# Changes to a nanobody against LolD

The target is the lipoprotein-releasing system ATP-binding protein LolD from Rhodopseudomonas palustris.

Target sequence: MEQGAEDIPVVYLHDIKRQYTQGEATLTILNGAKLALWAGQSVALVAPSGSGKSTLLHIAGLLEHPDEGEVYVSGAATTALTDAERTQIRRTDIGFVYQSHRLLPEFTALENVMMPQMIRGLKRSETVSRAKEILAYLGLADRITHRPSELSGGEQQRVAIARAVANAPRVLFADEPTGNLDPHTADHVFKALTQLVKATQVAMLIATHNMELAGRMDRRVSIEDGVIVELE

Starting nanobody, numbered sequentially along the chain: QWQLVESGGGLVQAGGSLRLSCTASGFTLDIDLMGWYRQTAGNEREWVALILRNGVPYYADSVKGRFTISRDNAKNTVYLQMNSLKPEDTAVYYCTAIEELDDGPFEQYWGQGTPVTVSS

A model of the two together, with the target as the first chain:
């Protein structure tokens, strides 16, 4: 009841099944996965390599279709939507952060964060103001004119986080966002992510193998035999 | 295979005008943003102007009010009208096209560049 006080999860996975055919064999990745993500809640997805973490994130983020089941975004079913309708939801409601920052190298930090807003057709003054605000919140106010080659790995990743939330998505998916960073830098990037959850009320699902960082999030889940299980 | 081909560069006196054009060919999908960057020797490319498919433009502060970007979607062509040119506008001007990938990152494509020289 307390988790349902807002009535509708931001993302809800209902009975998700996903299989791959490899030669004549069937590899079952998800076999009835259920998960609810709530506004302002950080969730760690802790599972071994090859357990289906990326597949789960891709299905939840509308990048991949499940074989069975349903993905709800803000209460609306998505599997029957057209590719164009799914793209619109991804552009407005969903943000992604990956282990590789994937910043455009010839864009400054500010320009990288402006780009998702420009694609949405926002005026330049709005895109600049929003991007500066997010970058300042992430401790990058003095770096906005720097290009990725002039930023540390942790700074690059914080710019990628800013870019992912630039359109004020309802949910943020992060796939090993600290996986290539030294522990001190990883802690700093992780703090930036959790601070964003509180400040913006974004729902967040982070796939990670780092149990110390996972222990600091609101919930922990794993994938066991293709189903999602709650940990502690 | 895709191409971005620029034209319209050259030598002009300060206060003069030039019109650059860039035609995209070989693209199978619509391009969300097209426009222009420029580069002077020893420096990185800098934003000049970008324009959405629906005609909304985005200008660098240094060119606002002097340059006008426009787009003809039927011809897959973007234009940059450069007025009141200054010697500091001297650069190689690159056409660019930008698309957003499904998972949020962007892909950016570049033309070969067209030189513009503004003499005093």
């Amino acid at each position: 009841m307390e988790q349902g006080a807002e009535d509708i999860p931001v993302v809800y996975l209902h009975d998700i099944k996903r299989q791959y055919t490899q030669g004549e064999a069937t590899l079952t990745i998800l076999n009835g996965a259920k998960l609810a993500l709530w506004a302002g809640q950080s969730v760690a997805l802790v599972a071994p390599s090859g357990s289906g973490k990326s597949t789960l994130l891709h299905i939840a983020g509308l990048l991949e279709h499940p074989d069975e089941g349903e993905v709800y975004v803000s209460g609306a079913a998505t599997t029957a939507l057209t590719d164009a309708e799914r793209t619109q939801i991804r552009r407005t409601d969903i943000g992604f952060v990956y282990q590789s920052h994937r910043l455009l190298p010839e864009f400054t930090a500010l320009e990288n964060v402006m780009m998702p807003q420009m694609i949405r057709g926002l005026k330049r003054s709005e895109t600049v103001s929003r991007a500066k605000e997010i970058l300042a919140y992430l401790g990058l106010a003095d770096r906005i004119t720097h290009r990725p080659s002039e930023l540390s790995g942790g700074e690059q990743q914080r710019v990628a986080i800013a870019r992912a939330v630039a359109n004020a998505p309802r949910v943020l998916f992060a796939d090993e966002p600290t996986g290539n960073l030294d522990p001190h830098t990883a802690d700093h990037v992780f703090k930036a992510l959790t601070q964003l959850v509180k400040a913006t009320q974004v729902a967040m699902l982070i796939a990670t193998h780092n149990m110390e960082l996972a222990g600091r999030m609101d919930r922990r889940v794993s994938i066991e035999d293709g189903v999602i299980v709650e940990l502690e | 295979q895709w191409q971005l081909v620029e034209s319209g560069g050259g030598l002009v006196q300060a206060g003069g005008s030039l019109r650059l054009s860039c035609t995209a060919s070989g693209f199978t999908l619509d391009i969300d943003l097209m426009g222009w960057y420029r580069q002077t020797a020893g420096n990185e490319r800098e934003w000049v102007a970008l324009i959405l498919r629906n005609g909304v433009p985005y200008y660098a502060d240094s060119v606002k009010g002097r340059f006008t970007i426009s787009r003809d979607n039927a011809k897959n062509t973007v234009y940059l009208q450069m007025n009141s040119l200054k010697p500091e506008d001297t650069a190689v001007y690159y056409c660019t096209a930008i698309e957003e990938l499904d998972d949020g990152p962007f892909e950016q494509y570049w033309g070969q560049g067209t030189p513009v020289t503004v003499s005093s």

Every structure and every effect on binding described here comes from computation, and none from experiment.

## Round 1: L50I and E100D

In the starting design, our first reference, CDR2 residue Leu50 rests against target Met118, and CDR3 residue Glu100 forms a salt bridge with target Arg91. Swapping in L50I and E100D is predicted to leave a far weaker binder.

Ile50 only grazes target Phe107 and Met115, the shorter Asp100 loses the bridge, and the nanobody shifts position. Both changes preserve chemical character, so shape or reach probably matters, though we cannot tell at which position. Neither is kept.

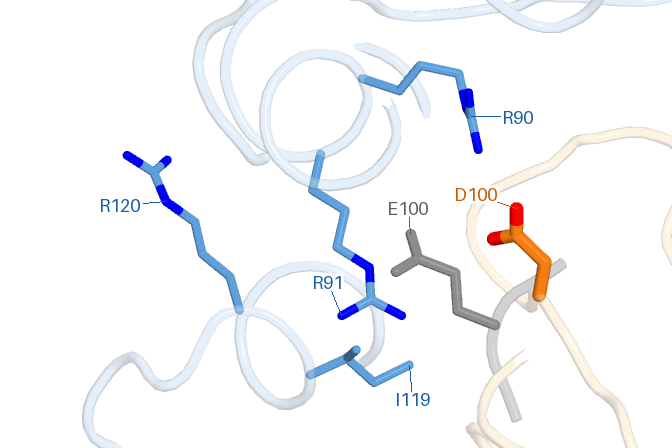
E100D near target Arg90, Arg91, Ile119 and Arg120, with the old side chain gray, the new one orange and target residues blue. Only one of the repeated predictions is pictured each time, with dashes for its possible hydrogen bonds; only those that persist from model to model count as bonds in the text.

## Round 2: Y59E

Binder Tyr59, in CDR2, hydrogen-bonds through its backbone to target Arg124. Y59E is likely an improvement, by the prediction, and this design becomes the reference.

Glu59 makes the same backbone bond, so the contacts do not explain the gain. A negative charge near the arginine may help in this particular design.

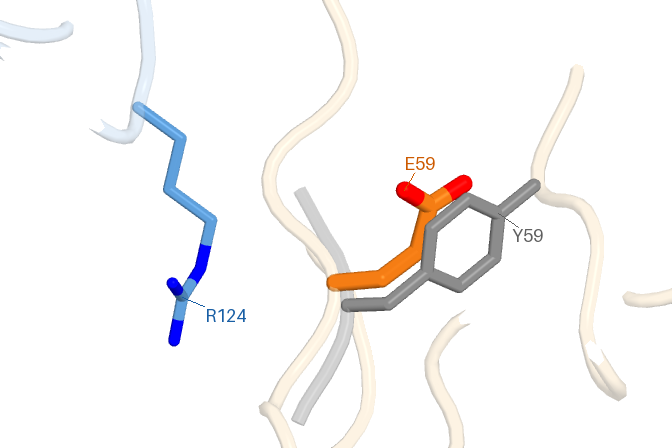
Y59E beside target Arg124.

## Round 3: L50V, D103L and P105G

Binder Leu50 lies against target Met118. In CDR3, Asp103 just brushes target Arg102, while Pro105 sits against target Tyr98 and Arg102. Together, the three changes are computed to be strongly unfavorable for binding.

Val50 still meets Met118 and Leu103 bonds through its backbone to Tyr98, but Gly105 holds no lasting contact. Glycine may both remove packing and loosen the loop, although its share of the loss is unknown. The reference stands.

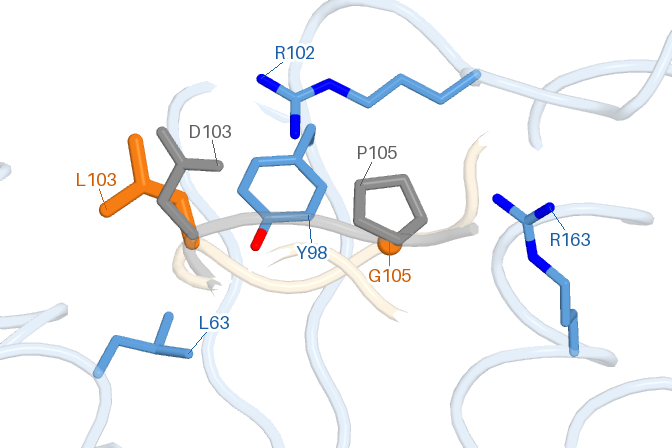
D103L and P105G with target Leu63, Tyr98, Arg102 and Arg163.

## Round 4: D102P

In the reference, CDR3 residue Asp102 makes only glancing contact with target Leu63. As for D102P, the variant is predicted to bind about as well as the reference.

Pro102 lightly touches target Leu63 and Arg90. The aspartate apparently contributes little here that proline cannot replace. The change is not adopted.

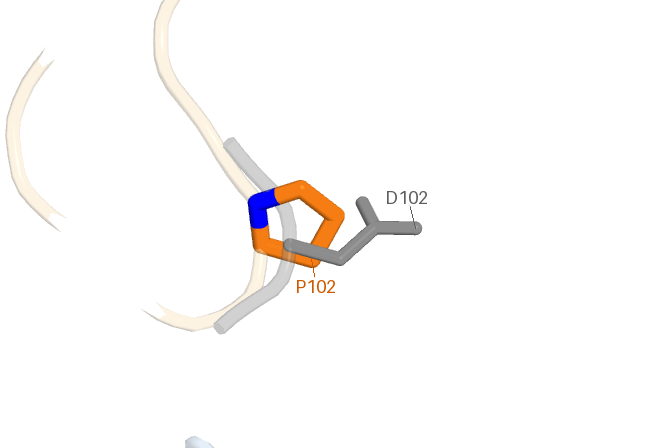
D102P, with no target residue near enough to be drawn.

## Round 5: D32W, Y58M and E59Y

CDR1 residue Asp32 pairs with target Arg91 and leans on Ile119. Binder Tyr58 hydrogen-bonds to the target backbone at Met118 and Leu122 and lies against Met118 and Arg124, while binder Glu59 makes its backbone bond to Arg124. Due to these changes, the modelled interaction is severely undermined.

No reliable bound arrangement emerges, so there are no new contacts to read. Removing the charge of Asp32 and the hydroxyl of Tyr58 are both plausible causes. We keep the reference.

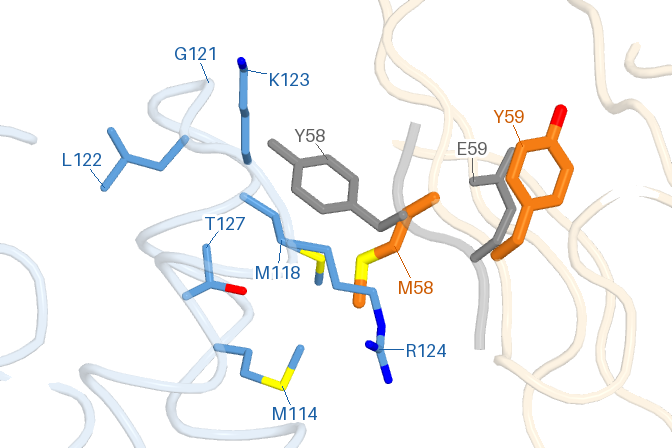
Y58M and E59Y with target residues including Met118, Leu122 and Arg124.

## Round 6: E59Y, E100M and P105S

Binder Glu59 bonds to target Arg124, Glu100 bridges to target Arg91, and Pro105 contacts target Tyr98 and Arg102. For this set of changes, the model expects binding to fall.

Tyr59 retains the backbone bond. Met100 lies along target Arg91 and Ile119 but cannot pair charges, and the small Ser105 scarcely reaches Arg102. A salt bridge gained between binder Asp102 and target Arg90 seems not to repay these losses. The reference is unchanged.

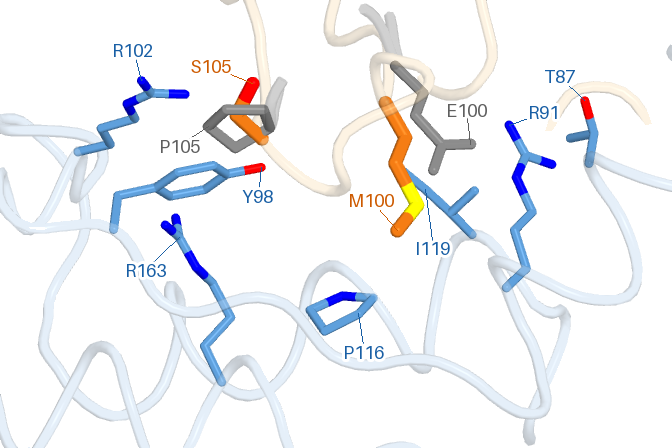
E100M and P105S with target residues including Arg91, Tyr98, Arg102 and Ile119.

## Round 7: D102P and P105L

Binder Asp102 skims target Leu63, and binder Pro105 rests on target Tyr98 and Arg102. Swapping in D102P and P105L is predicted to give a stronger binder, and both join Glu59 in the reference.

Leu105 keeps the proline's partners and also reaches target Arg163, while the Pro102 backbone bonds to target Arg90. Binder Glu44 gains a salt bridge with target Arg147. Since D102P alone is neutral, the gain points to P105L, possibly in cooperation with Pro102. A longer side chain probably covers the tyrosine ring and its surroundings better.

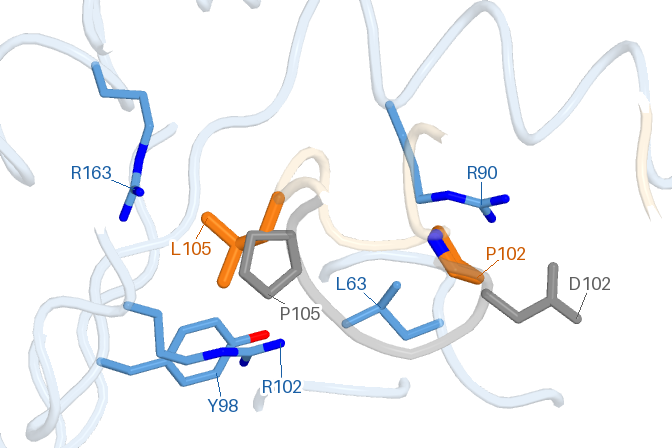
P105L and D102P with target Leu63, Arg90, Tyr98, Arg102 and Arg163.

## Round 8: E59Y and E99I

Binder Glu59 has its backbone bond to target Arg124, whereas Glu99, in CDR3, has no stable target partner. The pair of changes is likely a wash for predicted binding, and the reference stays.

Tyr59 keeps the bond, and Ile99 also finds no partner. Binder Tyr37 gains a hydrogen bond to target Glu111 as binder Glu44 loses its bridge to target Arg147. Either Glu59 matters little in this design or opposing effects cancel.

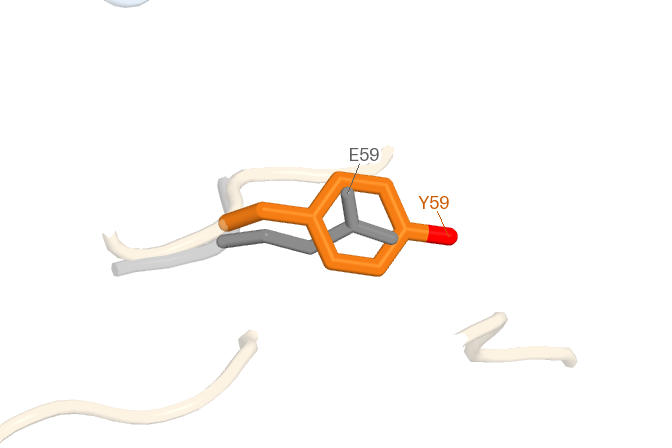
E59Y, with no target residue close enough to appear.

## Round 9: D32R, L33V and F106R

Binder Asp32 bridges to target Arg91, and its neighbor Leu33 touches target Met115, Met118 and Ile119. CDR3 residue Phe106 nestles among target Leu104, Met115, Pro116 and Ile119. The combination is predicted to be highly unfavorable for binding.

Arg32 now puts a positive charge beside Arg91, Val33 retains only Ile119, and Arg106 loses Met115 while bringing charge into a nonpolar patch. Repulsion and poorer packing could each contribute. None of the changes is kept.

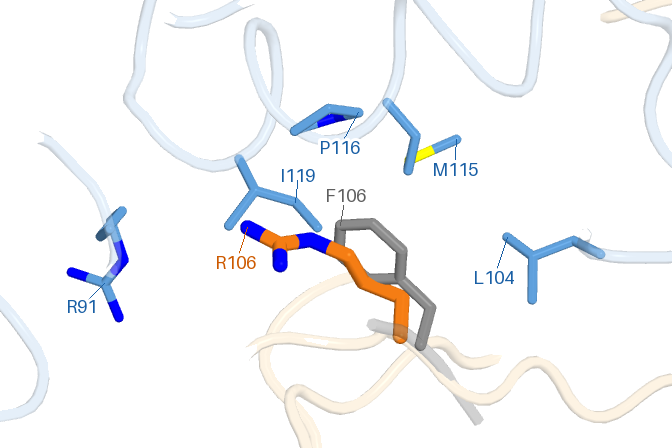
F106R among target Arg91, Leu104, Met115, Pro116 and Ile119.

## Round 10: Y58L

Binder Tyr58 bonds to the target backbone at Met118 and Leu122 and presses against Met118 and Arg124. With Y58L, the nanobody is expected to bind far more loosely, so the reference stands.

Leu58 touches only Met118, and binder Leu33 and Leu50 lose their hold on that residue. This single change isolates the position. Leucine has neither a hydroxyl nor a broad ring, which suggests that hydrophobicity alone is not enough here.

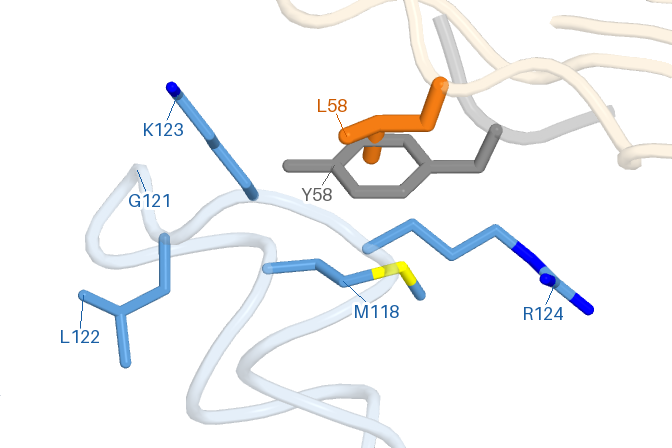
Y58L with target Met118, Gly121, Leu122, Lys123 and Arg124.

## Round 11: P102W, L105E and Q108W

In CDR3, Pro102 bonds through its backbone to target Arg90, Leu105 contacts target Tyr98, Arg102 and Arg163, and Gln108 meets target Phe107. Due to these changes, the computed interaction is undermined, and they are dropped.

Trp102 preserves the backbone bond, and Trp108 moves onto target Leu104 and Pro105. Glu105 keeps only Tyr98 and forms no salt bridge, despite the nearby arginines. Lost packing, including that of binder Trp47 on target Glu111 and Met118, may explain the decline.

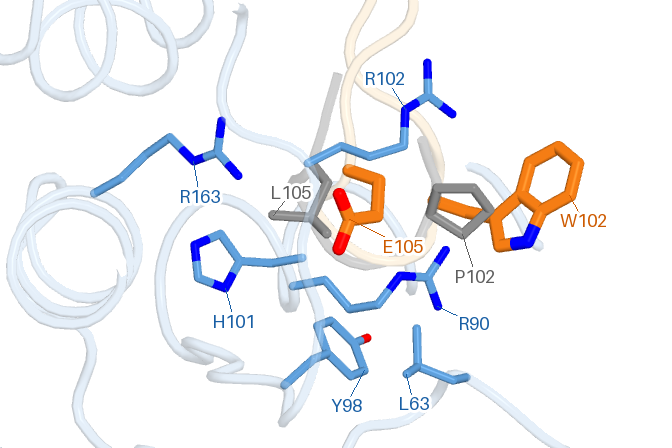
L105E and P102W with target residues including Arg90, Tyr98, Arg102 and Arg163.

## Round 12: L52A, E59Y and E99I

CDR2 residue Leu52 lies on target Ile119, binder Glu59 bonds to target Arg124, and binder Glu99 has no persistent contact. For these changes, the model expects binding to rise, and all three enter the reference.

Ala52 only brushes target Met118, Ile119 and Gly121, Tyr59 grazes Arg124, and Ile99 remains unengaged. However, binder Asn54 now hydrogen-bonds to the Gly121 backbone, and binder Val56 settles against that glycine. The other two changes are neutral together in round 8, so L52A makes the difference. A smaller side chain may let CDR2 approach more closely.

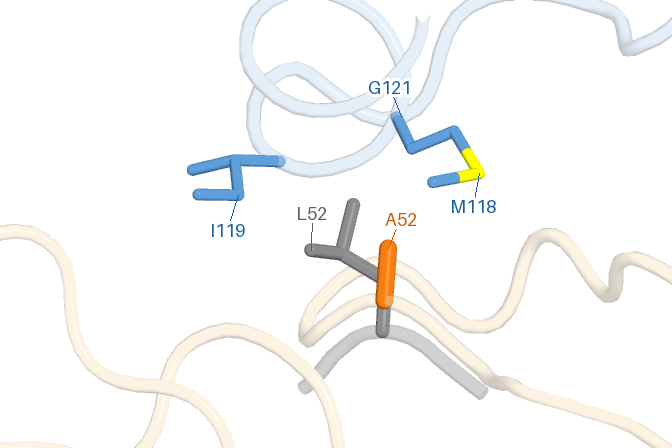
L52A with target Met118, Ile119 and Gly121.

## Round 13: L105Q

In this reference, binder Leu105 contacts target Tyr98 and Arg102. Swapping in L105Q is predicted to leave an about equally good binder, so leucine stays.

Gln105 holds Tyr98 but not Arg102, while binder Asp103 gains packing against Tyr98 and binder Phe106 against target Pro116. An uncharged side chain of sufficient length may matter more here than a strictly nonpolar one.

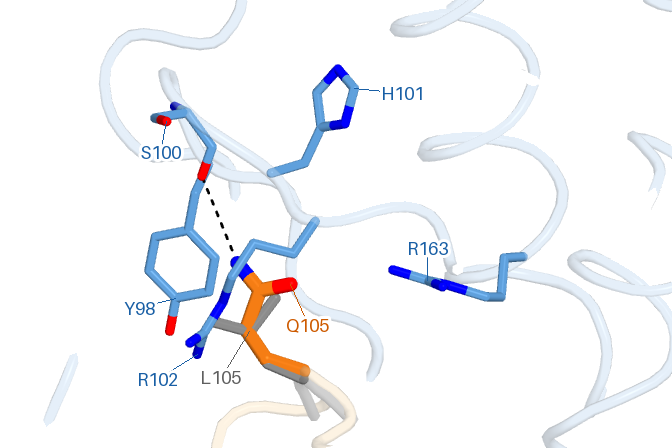
L105Q with target residues including Tyr98, Arg102 and Arg163.

## Round 14: L50E and Y58F

Binder Leu50 now rests on target Phe107, and binder Tyr58 still bonds to the target backbone at Met118 and Leu122. The pair is likely a major setback for modelled binding and is not kept.

Phe58 lies against target Met118, Leu122 and Arg124 but lacks the hydroxyl for those bonds. Glu50 brings a charge against nonpolar Met118, and binder Asn54 loses its bond to target Gly121. Either the missing hydroxyl or the added charge could be costly, and this round cannot separate them.

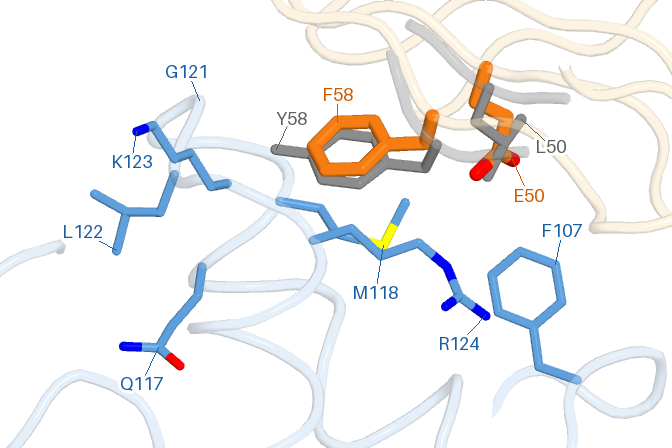
Y58F and L50E with target residues including Phe107, Met118, Leu122 and Arg124.

## The design with L52A, E99I, D102P and P105L

The best design overall comes from round 12. It is predicted to bind far better than the start, with a confidently modelled interface, and its position 59 is back to tyrosine.

Final sequence: QWQLVESGGGLVQAGGSLRLSCTASGFTLDIDLMGWYRQTAGNEREWVALIARNGVPYYADSVKGRFTISRDNAKNTVYLQMNSLKPEDTAVYYCTAIIELPDGLFEQYWGQGTPVTVSS

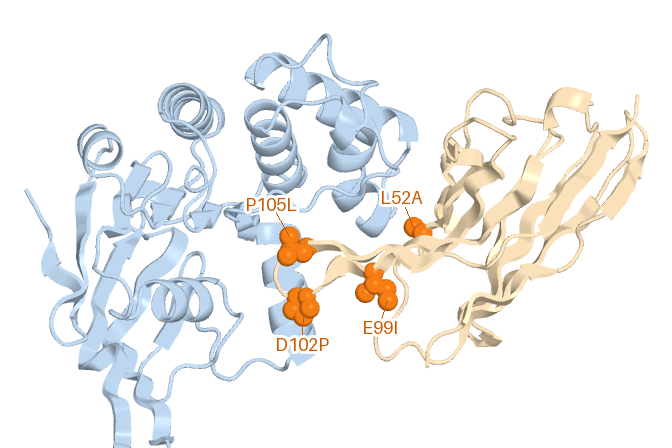
The whole complex, with the target pale blue, the binder pale orange and side chains that differ from the start as orange spheres.

## What LolD wants from a binder

The predictions favor nonpolar cover over target Leu104, Phe107, Met115, Met118 and Ile119, supplied by binder residues including Leu33, Trp47, Leu50, Ile98 and Phe106. Beside this patch they favor tyrosine at binder position 58, where it both packs and hydrogen-bonds to the target backbone, and acidic residues at 32 and 100, facing target Arg91.

They also favor a small residue at binder position 52 and a longer uncharged one, leucine or glutamine, at 105 against target Tyr98. Proline is accommodated at 102, where the hydrogen bond comes from the backbone, while 59 and 99 show no consistent preference.

The clearest thing to avoid is trading Tyr58 for a plain aliphatic residue. Less certainly, because these changes come only in combinations, the predictions disfavor positive charge at 32, charge at 50 or 106, shortening or neutralizing Glu100, and a small or acidic residue at 105.